The starting design is a 90-residue minibinder built from helices and strands. Its target is an acylphosphatase from Armatimonadota, possibly a single domain of the protein, and the model cannot place the binder on it with any confidence.

Target sequence: MTGYRIVVRGQVQGVGFRAFVYREATYVGLRGRVWNRSDGGVEIVAYAEGPSTLDSFVVRLQQGPGRIDSVEVDSHVGEPPSNFDIGPTH

Starting binder: SLKEKIEDLKRRVRERLEERGEKVKSVDVDAFGVEEKDGKIYAILMFLIVEKEDGGELTAHIYREGVEVIIETEDEELKEILEELLRELR

Here is the predicted structure of the unmutated complex.
């Protein structure tokens, strides 16, 4: 599977952004996790069969609640979980 | 206000878990698609995340399906607590 690590910065905590991310990721069948960062951003690790699904998902993040100031995307190598879930603040 | 009701929910969940012997590090809530009617709060999608002092996590997915509020969680204790609290807060 292809894996991305995505860091979203802006006014994205306490506005329902993680719930939006969960909904979008579950709809397209991604595996992974989303959580608040201690520095005020949101971090996502997501896996899909190919990069086109992940690229589309990253674009759709702009439709979420709050205000996005930046999105950083990196390749991520890891073991995909079976589902997509929300985790505690890191 | 919605913010006050969410903070009250977080506090009450913590209290109920501690009454049952759990050591709670934090309770977090994220919500998307919130509606308010007749003094009641309905979210299309709400996540509640509990981090325990031992590093364990409890999560619940709370959403509206028609006129019903659905609580999805793998933790039976958390489910009972949320069912009680959501009835009391209505």
């Amino acid at each position: 599977m292809t894996g991305y690590r995505i860091v979203v910065r802006g006014q994205v905590q306490g506005v329902g952004f993680r719930a939006f991310v969960y909904r979008e990721a579950t709809y397209v069948g991604l595996r992974g996790r989303v959580w608040n960062r201690s520095d005020g951003g949101v971090e996502i690790v997501a896996y899909a069969e190919g990069p086109s699904t992940l690229d589309s998902f990253v674009v759709r993040l702009q439709q979420g609640p709050g205000r996005i100031d930046s999105v950083e995307v990196d390749s991520h190598v890891g073991e995909p979980p079976s589902n997509f879930d929300i985790g505690p603040t890191h | 206000s919605l913010k006050e009701k969410i903070e009250d929910l977080k506090r009450r969940v913590r209290e109920r878990l501690e009454e049952r012997g759990e050591k709670v590090k934090s309770v977090d809530v994220d919500a998307f698609g919130v509606e308010e009617k007749d003094g009641k709060i309905y979210a299309i999608l709400m996540f509640l995340i509990v981090e325990k002092e031992d590093g364990g996590e409890l999560t619940a997915h709370i959403y509206r399906e028609g006129v019903e509020v659905i609580i999805e969680t793998e933790d039976e204790e958390l489910k009972e607590i949320l069912e009680e609290l959501l009835r009391e807060l209505r």

Every structure and outcome here comes from a computer prediction, not from a measurement. Each candidate is made from the best design so far, called the template, and is compared with it.

## Candidate 1: D30L

D30L replaces an aspartate on the binder's first strand, whose contacts are unknown without a reliable pose. Compared with the template, this binder shows a predicted loss of affinity. It has no reliable pose either, so contacts cannot explain why.

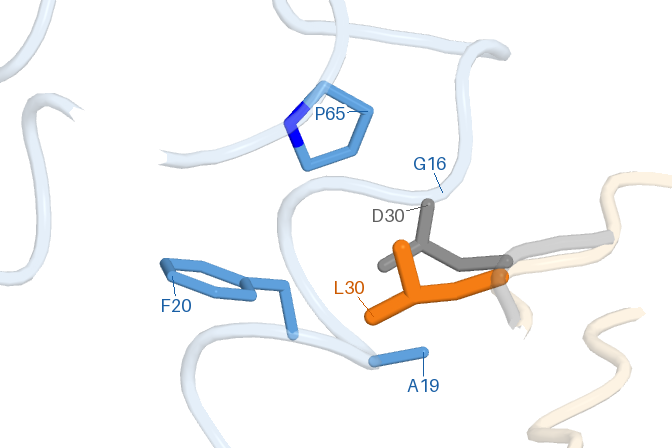
D30L near target G16, A19, F20 and P65, with the old binder overlaid on the new pose (old side chain gray, new orange, target blue). The close-ups each come from a single predicted structure, whose polar contacts are dashed; the text counts only contacts that most of the models share.

## Candidate 2: R64G

R64G removes a fourth-strand side chain with no known partners. Against the target, the variant is predicted to perform worse than the template. Its placement stays uncertain, though flexible glycine may weaken the strand.

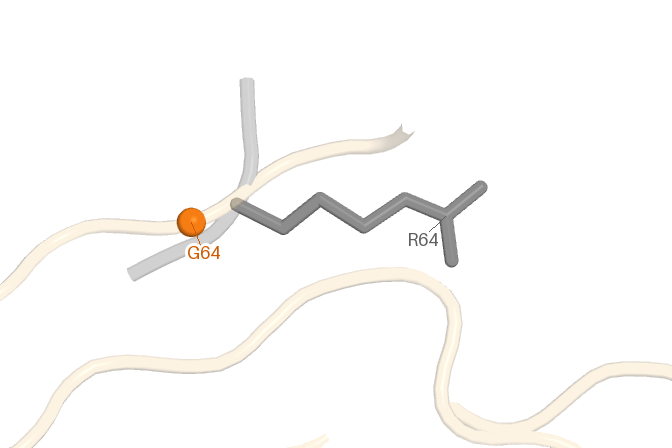
R64G, with no target residue near enough to draw.

## Candidate 3: F47Y

F47Y adds a hydroxyl to a third-strand ring whose contacts are also unknown. If you make this edit, predicted binding goes down. No dependable pose emerges to explain the drop.

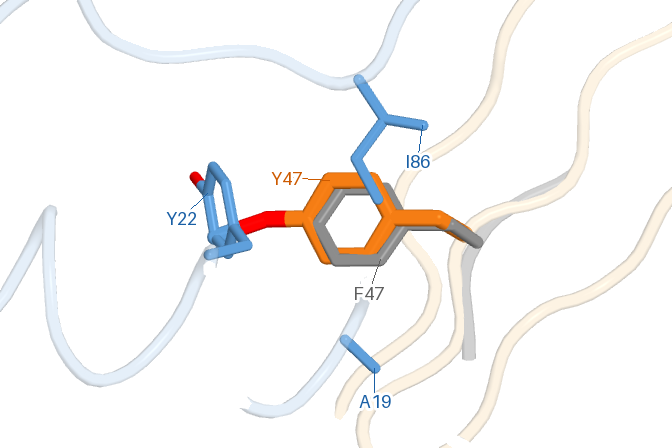
F47Y beside target A19, Y22 and I86.

## Candidate 4: I6E+F32Y

I6E puts a charge in the first helix, and F32Y adds a hydroxyl on the first strand. Neither old residue has known contacts. The pair shows about the same predicted affinity as the template, so it is not kept.

A pose does appear, however. Binder Y32 rests against target A19, F20, R23 and P65, while binder E6 makes no lasting contact.

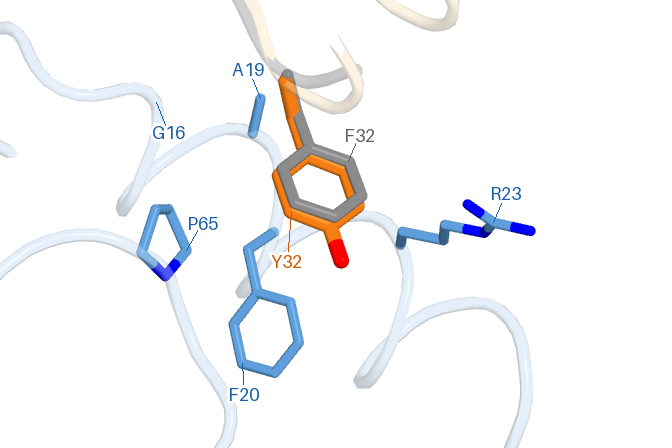
F32Y among target G16, A19, F20, R23 and P65.

## Candidate 5: F47I

F47I trades the third-strand ring, still unplaced in the template, for a branched side chain. The variant performs worse in the model and finds no clear pose. Since tyrosine also loses here, phenylalanine's particular shape and nonpolar character may matter.

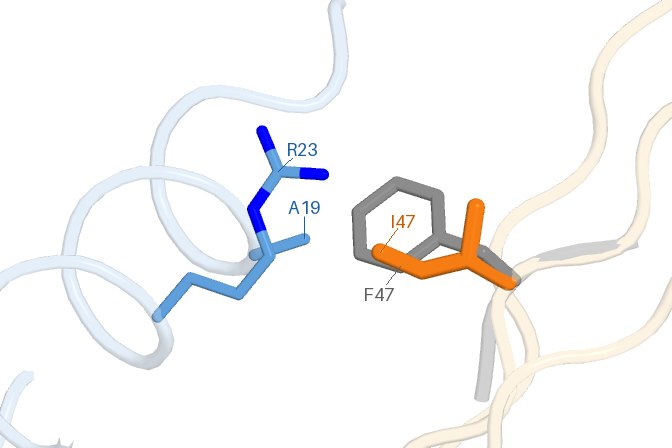
F47I near target A19 and R23, with the old binder overlaid on the new pose.

## Candidate 6: F32Y+T73V+E83R

F32Y returns, joined by T73V in a loop and E83R in the second helix. None of the old residues has defined contacts. Make all three edits and predicted binding goes up, giving a new template.

Binder Y32 again meets target A19, F20, R23 and P65, a largely nonpolar patch with a charged edge that plausibly suits tyrosine. Binder V73 and R83 make no consistent contact, and the gain cannot be assigned to any single edit.

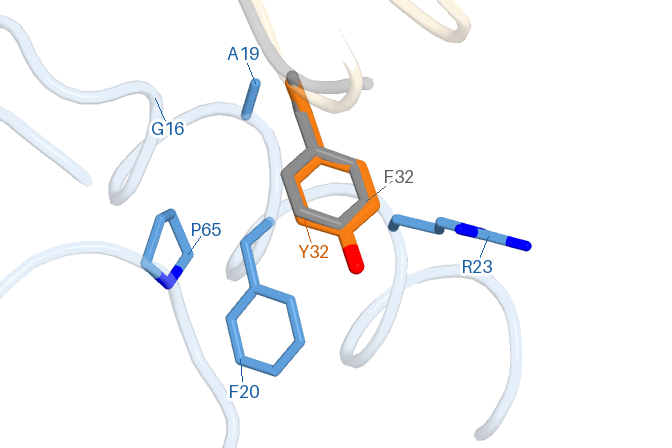
F32Y against target G16, A19, F20, R23 and P65.

## Candidate 7: D30Y

D30Y changes an aspartate whose contacts are now visible. It hydrogen-bonds to the backbone of target G16, R18 and A19, nestles against G16 and R18, and forms a salt bridge with R18. The edited binder shows a large predicted loss of affinity.

The pose becomes uncertain. A small carboxylate can accept several backbone hydrogen bonds while pairing with arginine, which a bulky neutral ring probably cannot imitate.

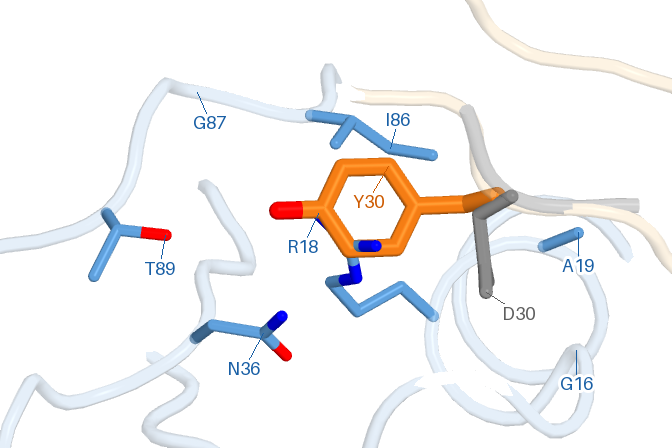
D30Y overlaid on the template's pose, near target G16, R18, A19 and N36.

## Candidate 8: T59I

T59I replaces a fourth-strand threonine that only grazes target D85 and I86. The variant is predicted to perform better and becomes the template. Binder I59 packs against target I86, suggesting a better match between two nonpolar side chains.

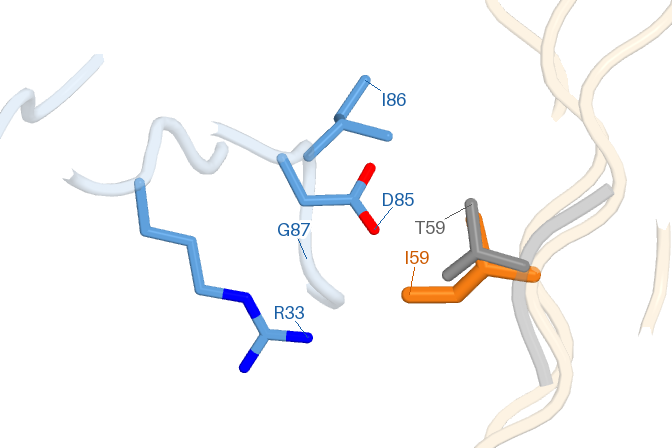
T59I beside target R33, D85, I86 and G87.

## Candidate 9: E51W

E51W swaps out a third-strand glutamate that leans on target P88. With this edit, predicted binding falls sharply. No trustworthy pose remains. Rings often pack well on proline, but this spot may lack room or need the charge.

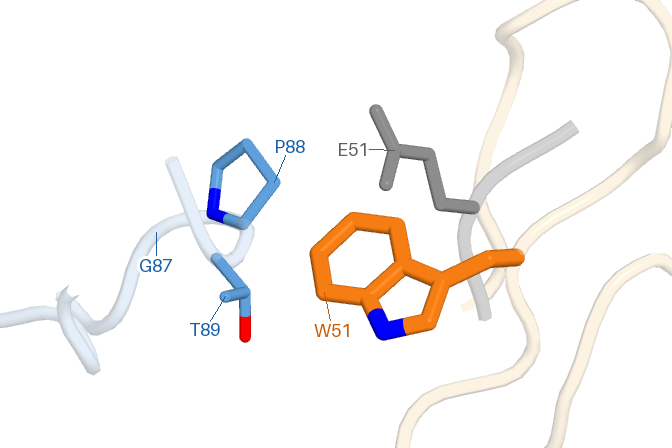
E51W near target G87, P88 and T89.

## Candidate 10: D30Q

D30Q puts glutamine in place of the aspartate that holds target R18 and the nearby backbone. Relative to the template, computed affinity drops a long way. The pose is no longer clear. Polarity alone seems insufficient, as glutamine is longer and uncharged.

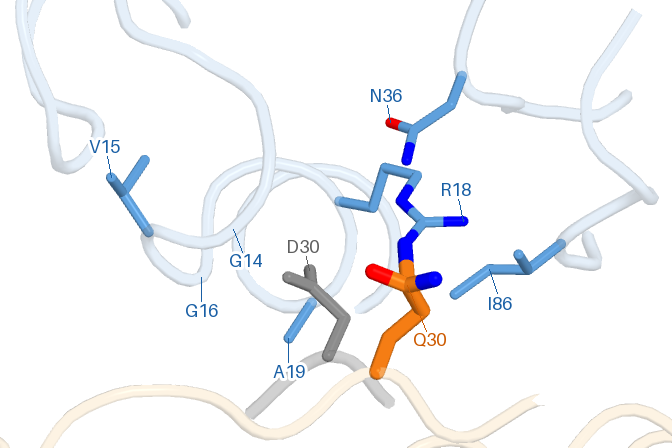
D30Q near target G14, V15, G16, R18 and A19.

## Candidate 11: D30Y+L45W

D30Y again replaces the partner of target R18, while L45W enlarges a third-strand leucine lying against target Y22. The variant is predicted to perform far worse. It cannot be placed reliably. D30Y alone causes a large loss, so the effect of L45W is unclear.

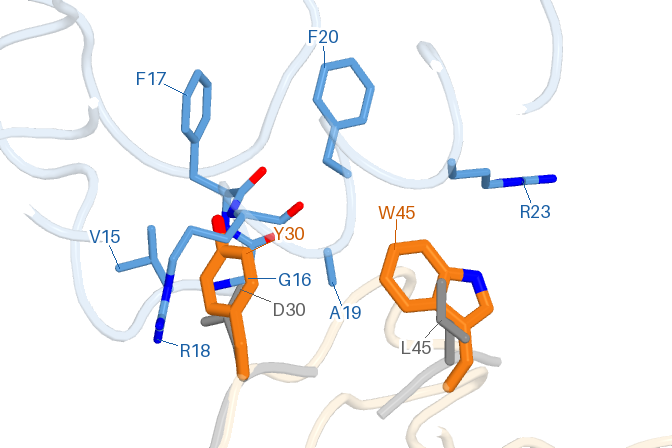
D30Y+L45W overlaid on the template's pose, near target G16, R18, A19, F20 and R23.

## Candidate 12: E51F

E51F puts phenylalanine where glutamate touches target P88. If you make this edit, modelled binding goes down steeply. The pose is again unresolved. Both rings tried here add bulk and remove a charge, and either change could be responsible.

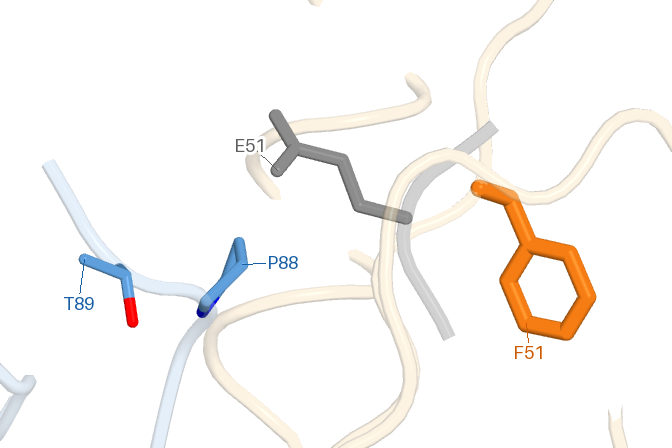
E51F overlaid on the template's pose, beside target P88 and T89.

## Candidate 13: Y32Q

Y32Q removes the ring covering target A19, F20, R23 and P65. This binder shows lower predicted affinity than the template. Its Q32 hydrogen-bonds to target R23 but gives up the packing, which suggests that covering the patch is worth more than the new bond.

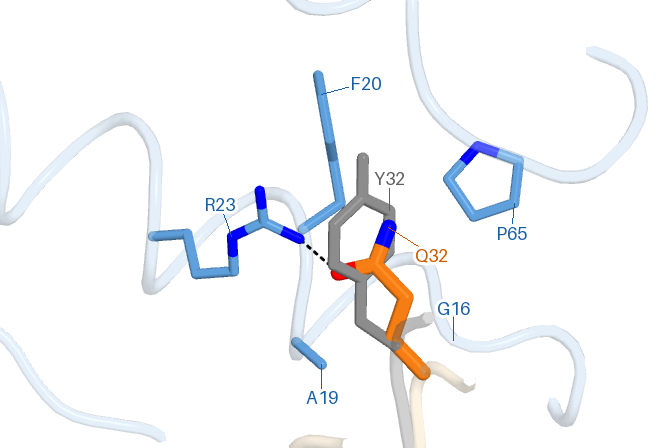
Y32Q among target G16, A19, F20, R23 and P65.

## Candidate 14: D28Q

D28Q changes a first-strand aspartate that also forms a salt bridge with target R18. The variant performs far worse in the prediction. It has no settled pose, and the likely lesson is that this arginine favors negative charge at both binder positions 28 and 30.

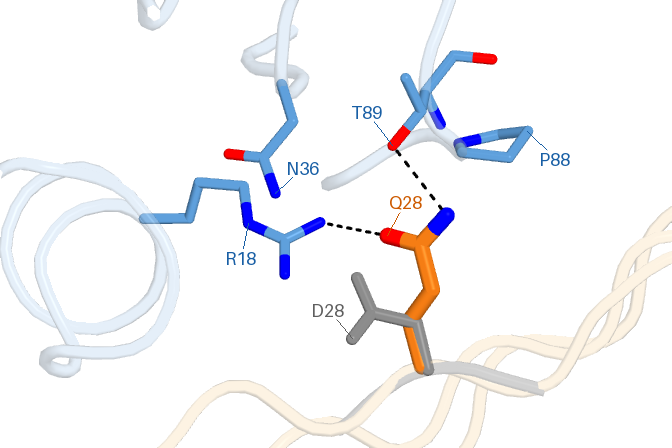
D28Q near target R18, N36, P88 and T89.

## Candidate 15: E57Y+H61N

E57Y+H61N alters the fourth strand. Binder E57 forms a salt bridge with target R33 and touches P88, while binder H61 hydrogen-bonds to target Y22 and D85 and rests on Y22. Make both edits and predicted binding drops heavily.

The placement turns uncertain. Disrupted polar pairing is a plausible cause, but the two effects cannot be separated.

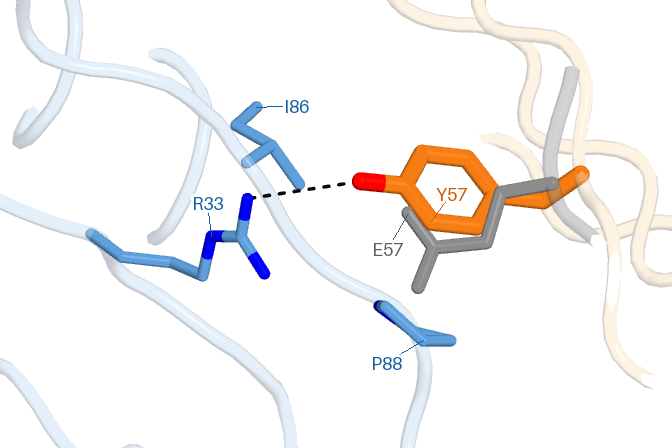
E57Y beside target R33, I86 and P88.

## Candidate 16: I44A

I44A trims a third-strand residue with no persistent target contact. The binder carrying it shows a predicted gain in affinity and becomes the template. Its A44 does not engage the target either, so contacts leave the gain unexplained.

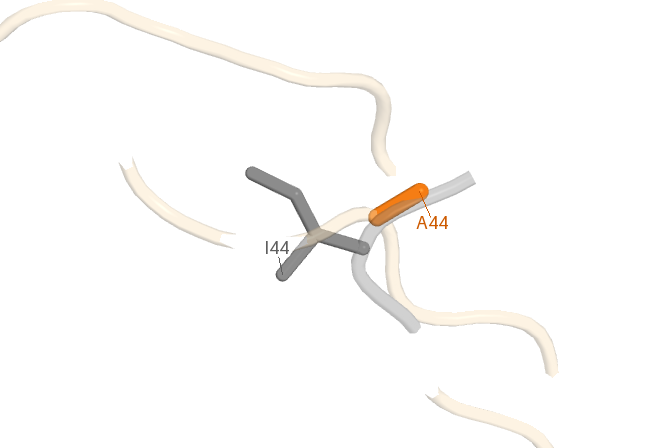
I44A, with no target residue in drawing range.

## Candidate 17: I6E+E74D

I6E returns in the first helix, with E74D shortening an acidic loop residue. Neither position touches the target consistently. The variant is predicted to outperform the template, and both edits carry forward. The new residues also lack steady contacts, so any benefit is probably indirect and could come from either or both.

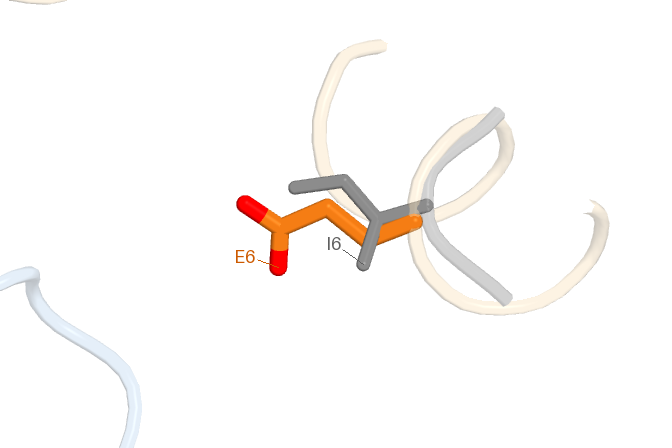
I6E, with no target residue close enough to show.

## Candidate 18: R64I

R64I replaces a fourth-strand arginine that has no regular partner on the target. With this edit, predicted binding goes up, and the template is updated.

Binder I64 has no steady partner either, but binder K3 gains a hydrogen bond to the backbone of target G14, and binder L45 now packs against target R23. Isoleucine favors strands, whereas glycine, which lost here earlier, does not. A firmer sheet may therefore seat the binder better.

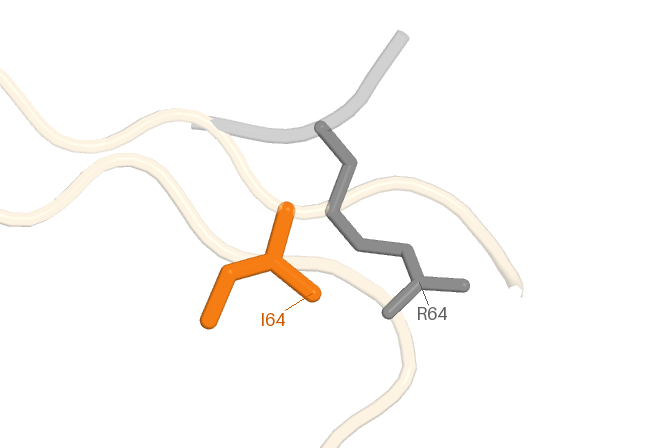
R64I, with no target residue near enough to draw.

## Candidate 19: A31Y

A31Y enlarges a first-strand alanine that brushes target V15, G16 and A19. Compared with the template, the binder shows a predicted loss of affinity. Its Y31 only skims target G16 and A19, and the bond from binder K3 to target G14 disappears. The ring may nudge the binder aside without adding useful packing.

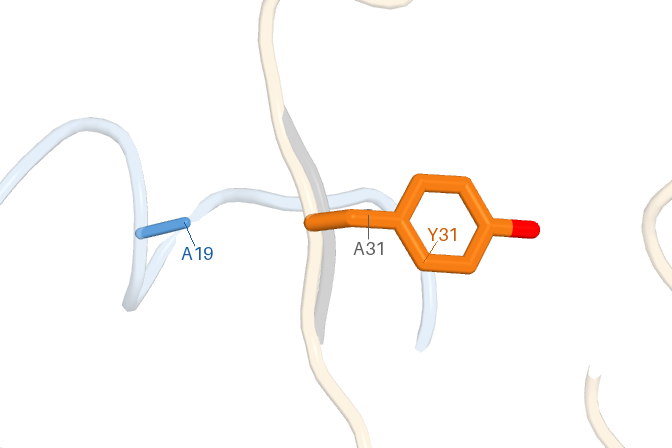
A31Y beside target A19.

## What the target wants

The best design is candidate 18, which carries I6E+F32Y+I44A+T59I+R64I+T73V+E74D+E83R and is predicted to bind far better than the start, in a confidently modelled pose.

Final binder: SLKEKEEDLKRRVRERLEERGEKVKSVDVDAYGVEEKDGKIYAALMFLIVEKEDGGELIAHIYIEGVEVIIEVDDEELKEILRELLRELR

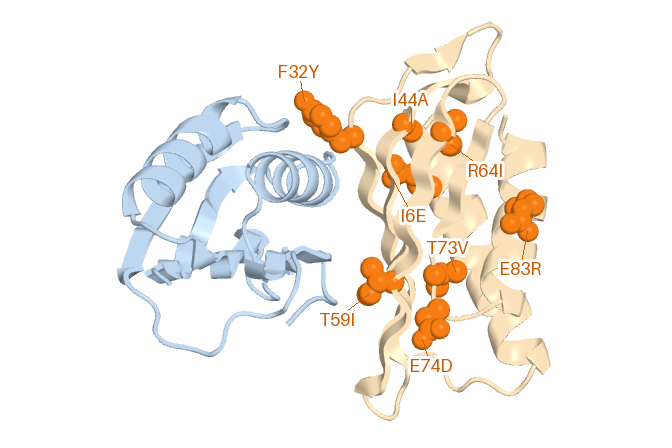
The final complex, with the target pale blue, the binder pale orange and side chains that differ from the start as orange spheres.

The predictions favor a binder sheet that presents short, acidic side chains to target R18. Binder D28 and D30 both pair with it, and D30 also grips the backbone of target G16, R18 and A19. Nearby, binder K3 reaches the backbone of target G14.

They also favor broad packing around these charges. Binder Y32 lays a ring over target A19, F20, R23 and P65, and binder F47 meets target A19, Y22 and I86. Nonpolar binder L45 rests on target R23, and binder I49 on target I86 and P88. Isoleucine is preferred to threonine at binder position 59, although its contact with target I86 is not among those seen in the final model.

Polar residues complete the interface, with binder E51 on target P88, binder E57 paired with target R33, and binder H61 bonded to target Y22 and D85. The last two were only changed together. Away from the interface, the predictions favor alanine at binder position 44 and isoleucine at 64.

In the binder, they argue against neutral replacements for D28 or D30, large rings at 31 or 51, glycine at 64, giving up the ring at 32, and exchanging F47 for tyrosine or isoleucine.